# Side-chain changes in a minibinder against SpoT

The target was the bifunctional (p)ppGpp synthase/hydrolase SpoT.

Target sequence: MLTPRFGGALRHAAQLHRNQTRKGTTTPYISHLMAVSALVLEHGGDEDQAIAGLLHDAIEDAGETRESLEKVYGARVARIVEECSDCDGTEPRPDWTTRKRGYIDAIAAKSDDAVLVTGCDKLHNAESILADFHATGPAVFERFTAGRDGTLWYYDTLATALAGRAPADLAARLRRIVSGLLDAAEAA

Starting binder sequence: NDDNDLSPGGYARRGKRRMVRIAEAIYNHVAGEYRRAVADGDDAEAAELFDLLGYLRSVIRKLLQ

A model of the two together, with the target as the first chain:
């Protein structure tokens, strides 16, 4: 059950992302973070994992560090957020395909805690892409650096990698959404 | 990798309604914590939760636009 720690984490995420919106829109970014946190709870996560869902972009996007999060939320939350981050400080930054291949390869070694949060984040993203595909057709892929084929490859490969690691109901849900997107994209 | 998924259409509106329901559920949880803070006389916590409730209402309003 959620305690006042959850409200505190939500307040923290709101401050970190207060002026952030989805690119090119007025939708507050916090709506994505709340959706991920809700999915974590829906798929059997505990309060630490739900807090990590709220904060999963805090290191990548908002200037927090593992150390700053650990001071407030403890080592478990800080580790989960760190494991969810796609940054490594490598210069020059590797291209999109290299970064996403590395991210997928790392899933096998992620903690079960981080796999749950990662799975919920990617499920929310995949559901959003499918919804937009139904609304605007194949043009949805123009938003992504990798285009249609790269985006489909990424989510198909994620669904496969998470199938052996995430809770079975979450993995099945992600596979269903991704298969629907693959089928829709091929029919177009 | 930011998502720009506020596209119009019936499926996009369904996704937006789901996000509103999630935000309302979280609002109600925070409202419960606010009432407990008031009942306990924890004025500092109550003030912080009150501010968060106002922010969450602004988020819900924007999602409904």
């Amino acid at each position: 059950m959620l305690t006042p720690r959850f409200g505190g984490a939500l307040r923290h995420a709101a401050q970190l992302h207060r002026n952030q919106t989805r690119k090119g829109t007025t939708t507050p970014y916090i709506s994505h973070l709340m959706a991920v946190s809700a999915l974590v709870l829906e798929h059997g996560g505990d309060e630490d994992q739900a807090i990590a869902g709220l904060l999963h972009d805090a290191i990548e996007d908002a200037g927090e560090t593992r150390e700053s999060l650990e001071k407030v939320y403890g080592a478990r939350v800080a580790r989960i957020v760190e494991e969810c981050s796609d940054c490594d400080g490598t210069e020059p930054r590797p291209d999109w395909t290299t970064r996403k291949r590395g991210y997928i390869d790392a899933i096998a070694a992620k903690s079960d805690d981080a796999v749950l949060v990662t799975g919920c984040d990617k499920l929310h993203n995949a559901e959003s892409i499918l919804a937009d595909f139904h609304a605007t057709g194949p043009a949805v892929f123009e938003r992504f650096t990798a285009g249609r084929d790269g985006t489909l490859w990424y989510y198909d490969t994620l669904a496969t990698a998470l199938a052996g690691r995430a809770p079975a109901d979450l993995a099945a849900r992600l596979r269903r959404i991704v298969s629907g997107l693959l089928d829709a994209a091929e029919a177009a | 990798n930011d998502d720009n998924d506020l596209s119009p259409g019936g499926y996009a509106r369904r996704g937006k309604r789901r996000m509103v329901r999630i935000a309302e559920a979280i609002y109600n949880h925070v409202a419960g914590e606010y009432r407990r803070a008031v009942a306990d006389g924890d004025d500092a916590e109550a003030a912080e939760l009150f501010d968060l409730l106002g922010y969450l209402r602004s988020v819900i309003r924007k999602l409904l636009q």

All structures and binding effects here were predicted from computer models, not measured.

## 1. Glu33 to Val

The Glu33 to Val variant was predicted to bind the target less tightly than its parent, the starting sequence. Glu33, on the binder's first helix, had rested against the target's Pro4. With valine there, the binder could not be placed on the target with confidence, leaving no new contacts to compare. Valine removes a charge, and its branching next to the backbone suits helices poorly; either could have mattered. The change was dropped.

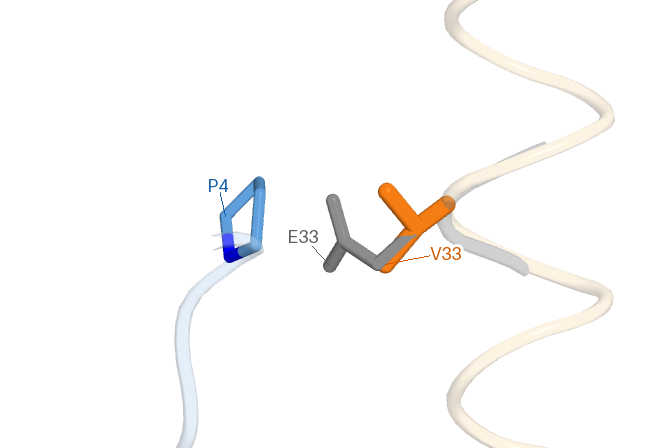
Glu33 to Val beside the target's Pro4, with the old side chain in gray, the new one in orange and the target in blue. The close-ups each come from a single predicted structure, whose polar contacts are dashed; only those that persist from model to model count as bonds in the text.

## 2. Asn1 to Asp

The Asn1 to Asp variant's predicted affinity was roughly maintained. This residue began the binder's N-terminal loop, and neither the amide nor the acid made a lasting contact with the target, so the added charge apparently had little to act on. The parent sequence kept Asn1.

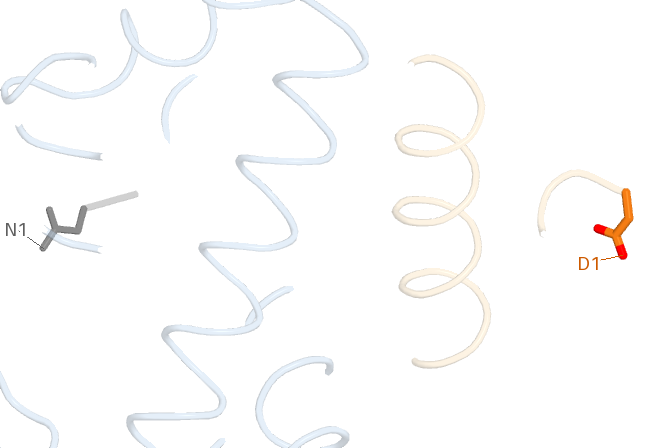
Asn1 to Asp, with the old binder overlaid on the new pose and no target residue near enough to draw.

## 3. Lys62 to Arg

For the Lys62 to Arg variant, the computed affinity declined. Lys62, near the end of the binder's second helix, had lain against the target's Pro28, whereas the variant had no reliable bound arrangement. Both residues are positive, so arginine's broader tip may have been the difficulty, though there were no contacts to confirm it. Lysine stayed.

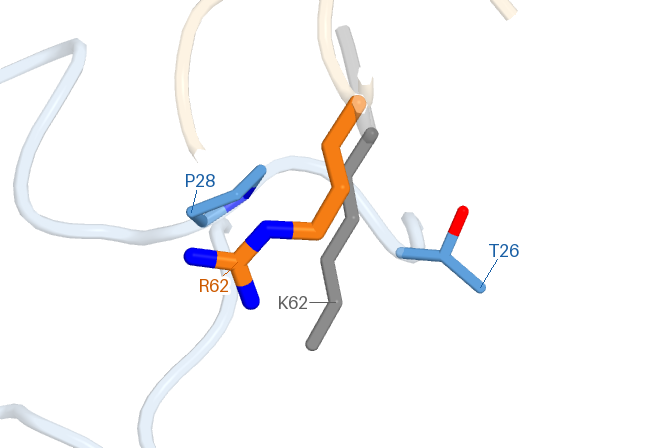
Lys62 to Arg, with the target's Thr26 and Pro28.

## 4. Ile26 to His

Predicted affinity after changing Ile26 to His was greatly improved. From the first helix, isoleucine had reached only the target's Met34. Histidine kept that contact and also met Phe6 and Leu10. Although histidine is the more polar residue, its flat ring extends farther from the backbone and probably fitted this hydrophobic patch better.

The binder also shifted on the target. Its Asp3 gained salt bridges to the target's Lys100 and Lys122 and a hydrogen bond to Tyr154, while its Tyr11 and Leu56 parted from the target's His134 and Leu10, respectively. This variant became the parent sequence.

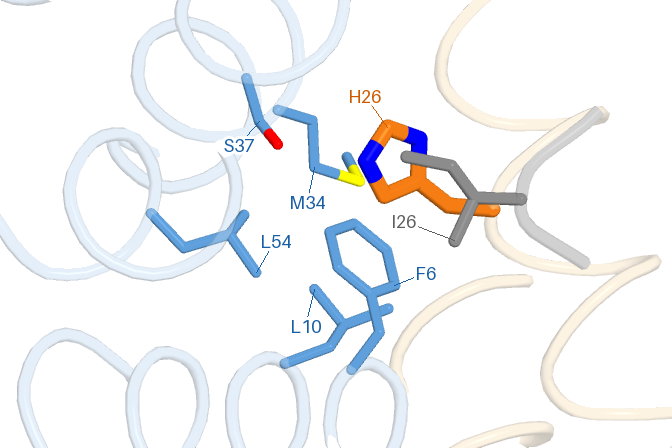
Ile26 to His among the target's Phe6, Leu10, Met34, Ser37 and Leu54.

## 5. Asp3 to Glu

The Asp3 to Glu variant was expected to bind about as tightly as the parent sequence. In the N-terminal loop, the longer acid left the target's Lys100, Lys122 and Tyr154 for a salt bridge with Arg22, contact with Tyr29 and a hydrogen bond to the backbone of Lys23. The binder's Asp2 took over the bond to Tyr154, and its Pro8 backbone bonded to the target's Arg143. One set of polar contacts seemed to be worth about as much as the other, and Asp3 was retained.

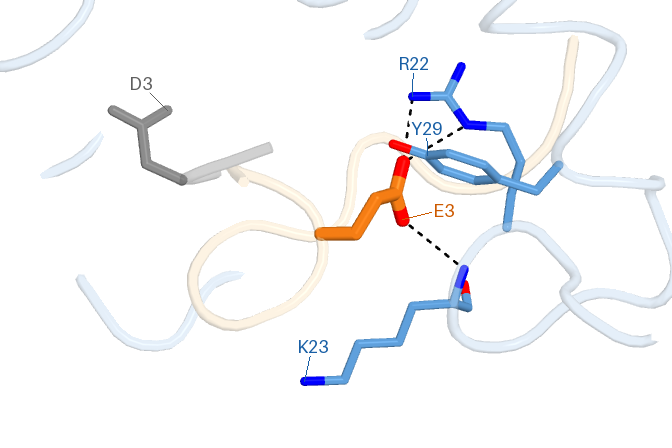
Asp3 to Glu near the target's Arg22, Lys23 and Tyr29, with the old binder overlaid on the new pose.

## 6. Leu63 to Phe

The Leu63 to Phe variant's modelled affinity decreased. Leucine, at the end of the second helix, had touched the target's Ser31, and phenylalanine touched both Ser31 and Thr27. Elsewhere, the binder's His29 reached the target's Phe6, but its Asp3 lost its salt bridges and hydrogen bond. A large aromatic ring may have been a poor match for these small polar neighbors, even though it reached more of them. The parent sequence kept Leu63.

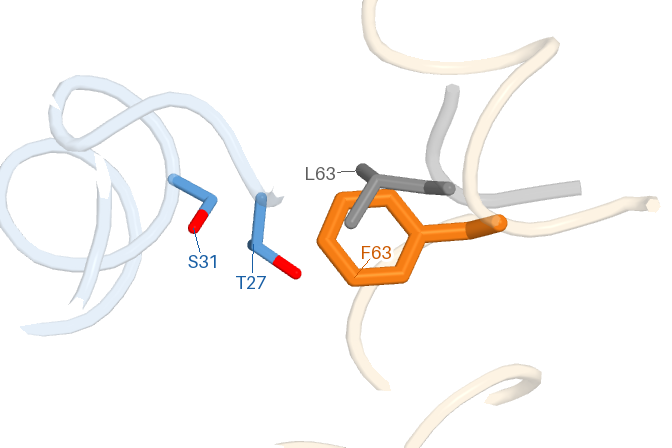
Leu63 to Phe, with the target's Thr27 and Ser31.

## 7. Ser7 to Asp

For the Ser7 to Asp variant, the predicted affinity held about steady. Serine, in the N-terminal loop, had only grazed the target's Arg22 and Phe144. Aspartate formed a salt bridge with Arg22 and a hydrogen bond to the backbone of Lys23, and the binder's Pro8 and Tyr11 picked up contacts too. However, the binder's Asp3 let go of the target's Lys100 and Tyr154, which may have offset the gains. The change was not kept.

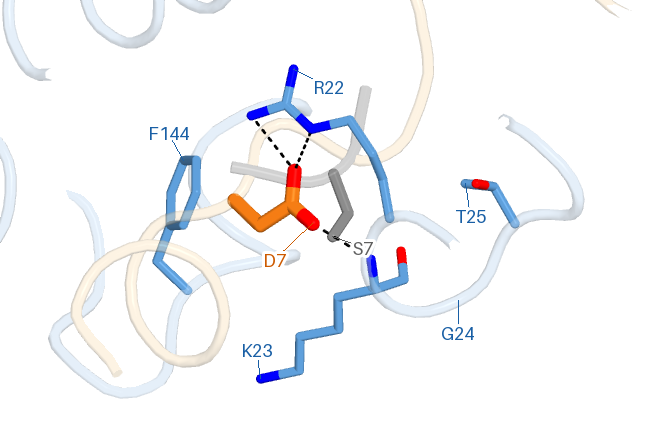
Ser7 to Asp beside the target's Arg22, Lys23, Gly24, Thr25 and Phe144.

## 8. His29 to Ala

Computed affinity after changing His29 to Ala was reduced. On the first helix, histidine had leaned on the target's Leu2 and hydrogen-bonded to the backbone of Thr3. Alanine, with only a methyl side chain, made no consistent contact. Losing that grip was the likeliest cause, although the binder's Asp3 also lost its polar contacts. His29 remained.

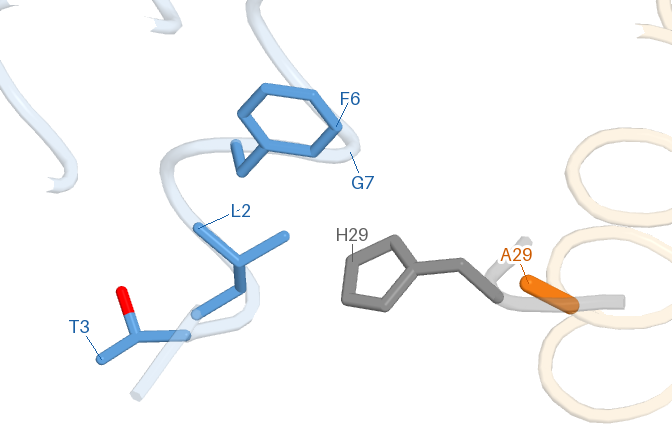
His29 to Ala, with the target's Leu2, Thr3, Phe6 and Gly7.

## 9. Ala23 to Leu

The Ala23 to Leu variant was predicted to bind far less tightly than the parent sequence. Alanine, in the first helix, had just brushed the target's Met34, and with leucine no dependable complex emerged. A light contact need not mean there is room to fill: the larger side chain may have crowded the target or the binder's own second helix. Alanine was kept.

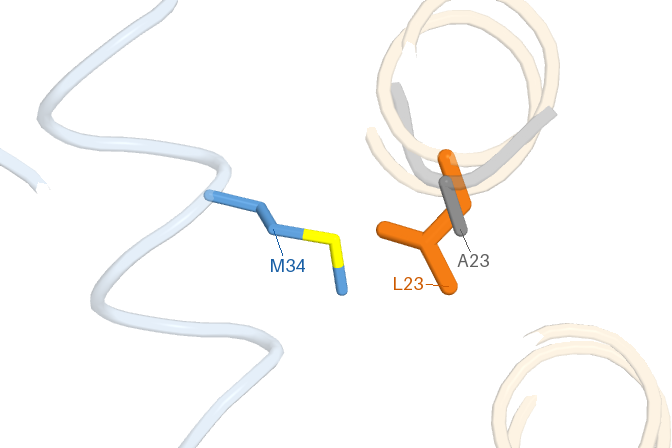
Ala23 to Leu next to the target's Met34.

## 10. Glu48 to Asp

The Glu48 to Asp variant's expected affinity was essentially maintained. From the second helix, either acid lay against the target's Arg11 and formed a salt bridge with it, suggesting that this pairing tolerated a shorter side chain. The binder's Asp51 lost a salt bridge to the target's Arg18, and its Asp3 lost links to Lys122 and Tyr154, at no evident cost. The parent sequence kept Glu48.

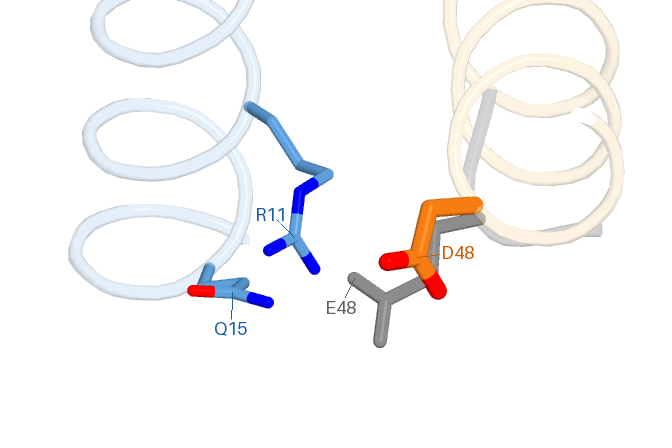
Glu48 to Asp, with the target's Arg11 and Gln15.

## 11. Glu33 to Asp

For the Glu33 to Asp variant, the predicted affinity improved. Aspartate sat against the target's Pro4 as glutamate had, while the binder's His29, one turn back along the first helix, gained contacts with the target's Thr3 and Phe6. The shorter acid may have let this end of the helix settle closer. Valine is also short yet had fared worse here, so charge or shape probably counted as well as length. Asp33 joined His26 in the parent sequence.

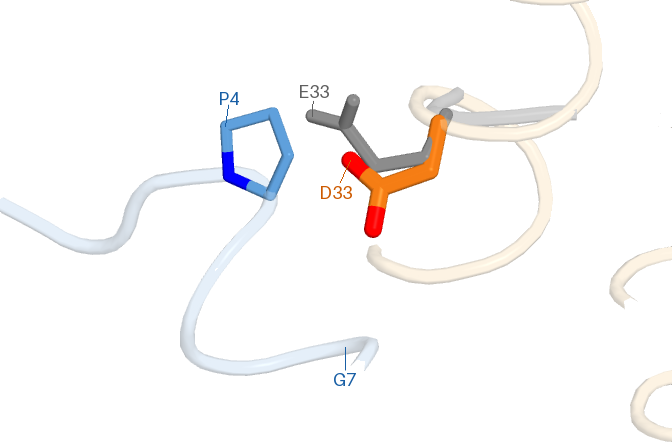
Glu33 to Asp beside the target's Pro4 and Gly7.

## 12. Asp3 to Glu, with Asp33 present

Modelled affinity after changing Asp3 to Glu in the new parent sequence was about the same. Here the loop's aspartate had formed a salt bridge with the target's Lys122 while lying near the like charges of Asp57 and Asp121. Glutamate gave up the bridge and moved away from Asp57, but stayed near Asp121 and touched Asn125. Losing an attraction and a repulsion together may have evened out. Asp3 again stayed.

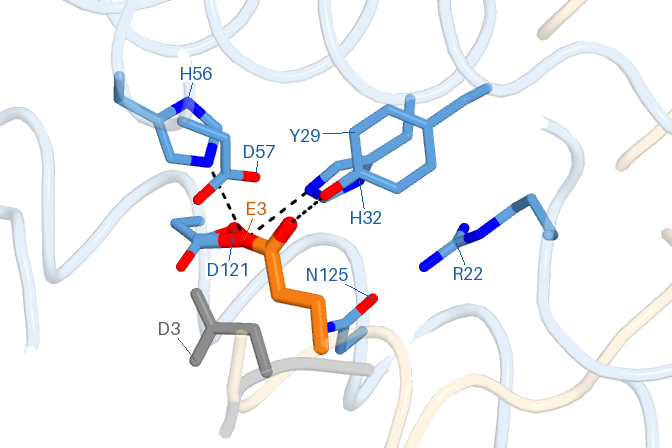
Asp3 to Glu among target residues including Arg22, Asp57, Asp121 and Asn125.

## 13. Gly15 to His

The Gly15 to His variant was predicted to bind more tightly than the parent sequence. Glycine had made no stable contact from the first helix, whereas histidine lay against Glu127, Ser128 and Ala131 on a target helix. The binder shifted, bringing its Pro8 onto the target's His134 and its Tyr11 onto Leu130 and Ala131, while its Asn1 and Asp2 lost contacts.

The ring probably filled unused space at the interface, and replacing flexible glycine may also have steadied the binder's helix. His15 was carried forward into the parent sequence.

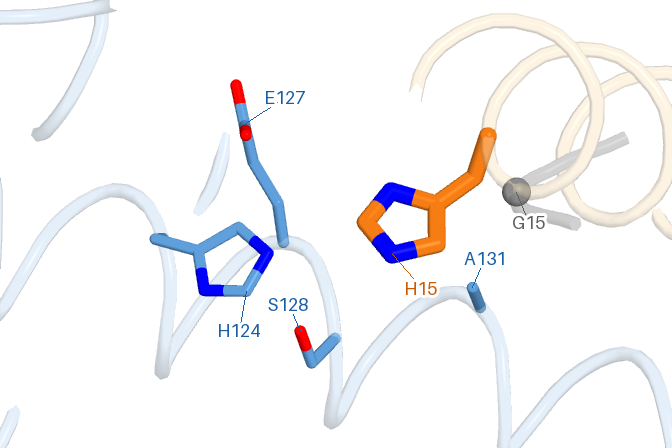
Gly15 to His, with the target's His124, Glu127, Ser128 and Ala131.

## 14. Met19 to Arg

The Met19 to Arg variant's computed affinity was largely maintained. Methionine, on the first helix, had nestled against the target's Ser31, Ala35 and His124, while arginine only skimmed Thr27 and Ser31. Meanwhile, the binder's Leu6 gained contact with the target's Leu130 and a backbone hydrogen bond to His134, possibly making up for the looser fit. Met19 was retained.

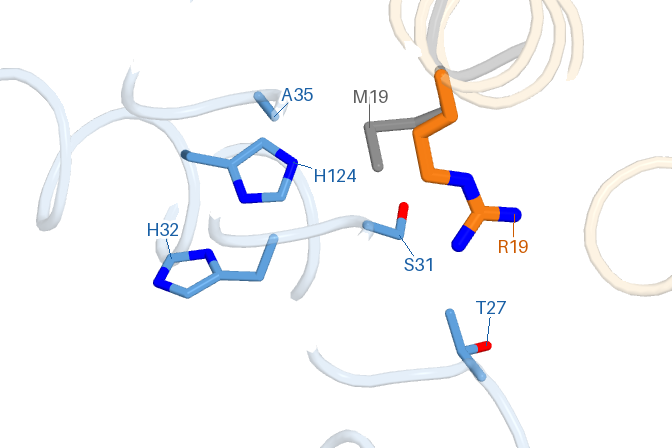
Met19 to Arg near the target's Thr27, Ser31, His32, Ala35 and His124.

## 15. Arg18 to Glu

For the Arg18 to Glu variant, the expected affinity held roughly level. Arginine, on the first helix, had formed a salt bridge with the target's Glu127 but also sat near the positive Arg173. Glutamate engaged neither consistently. With both charges present on this part of the target, neither sign seemed to have an advantage. The parent sequence kept Arg18.

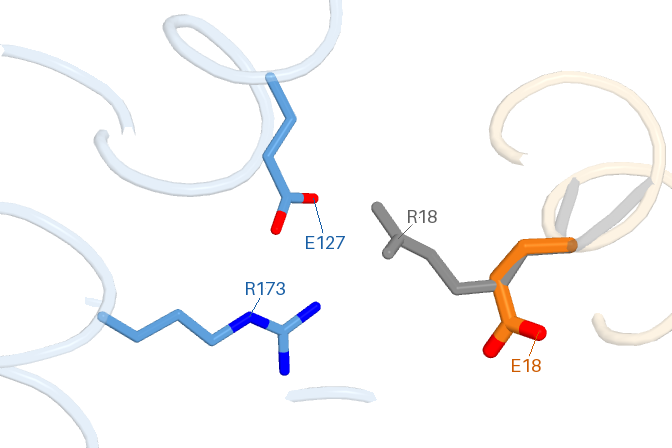
Arg18 to Glu, with the target's Glu127 and Arg173.

## 16. Pro8 to Asp

Predicted affinity after changing Pro8 to Asp was essentially unchanged. Proline, at the start of the first helix, had pressed against the target's His134, which aspartate scarcely reached. The binder's Leu6 may have compensated by meeting the target's Leu130 and Arg176 and making a backbone hydrogen bond to His134. Pro8 stayed.

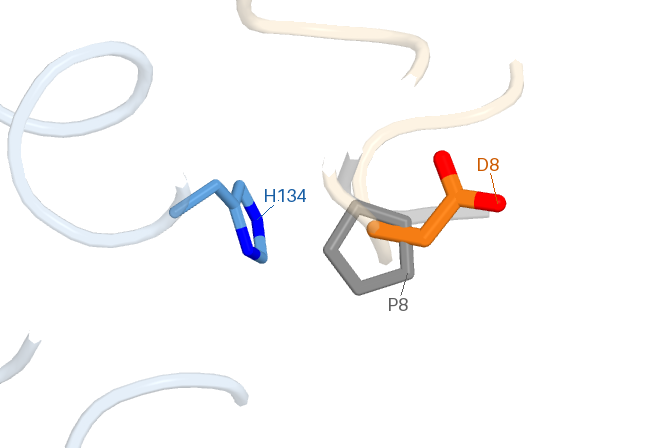
Pro8 to Asp beside the target's His134.

## The best design

The best design combined Ile26 to His, Glu33 to Asp and Gly15 to His. It was predicted to bind far more tightly than the starting sequence, through a confidently modelled interface.

Final binder sequence: NDDNDLSPGGYARRHKRRMVRIAEAHYNHVAGDYRRAVADGDDAEAAELFDLLGYLRSVIRKLLQ

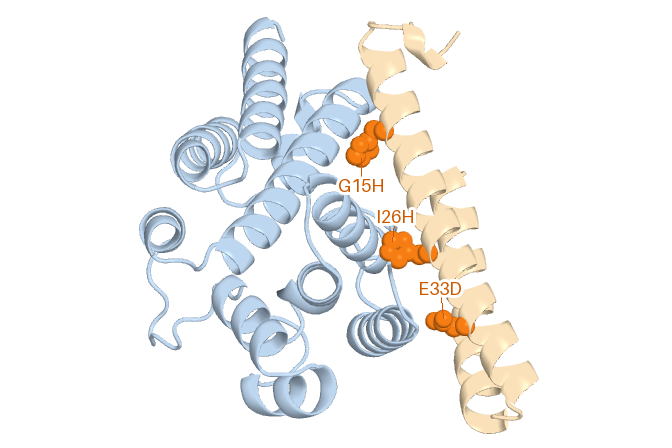
The whole final complex, with the target in pale blue, the binder in pale orange and the side chains that differ from the start as orange spheres.

## What SpoT wants from a binder

The predictions favored a first helix that spanned two regions of the target. In one, the binder's His26, the source of the largest gain, set a ring against the target's hydrophobic Phe6, Leu10 and Met34. Nearby, the binder did best with His29 supplying both packing and a hydrogen bond to the target's backbone, and with a short acid, Asp33, against the target's Pro4. In the other region, the binder's His15 and Tyr11 laid rings along the target helix that carries Glu127, Leu130 and Ala131.

The binder's Ile22, Leu52, Tyr55, Leu56 and Val59 supplied further, largely hydrophobic packing around the target's Leu10, Ile30 and Met34, though none was varied. Acids on the second helix faced the target's Arg11, and either Glu or Asp served at binder position 48.

The predictions argued most strongly against replacing the binder's small Ala23 with leucine. They also disfavored the bulkier Arg at 62 and Phe at 63, as well as Ala at 29 and Val at 33. Adding or lengthening acids near the binder's N-terminus, or altering the charge at 18 or 19, brought no clear benefit. Overall, the predictions favored well-fitted side chains along the first helix over extra charged contacts in the loop.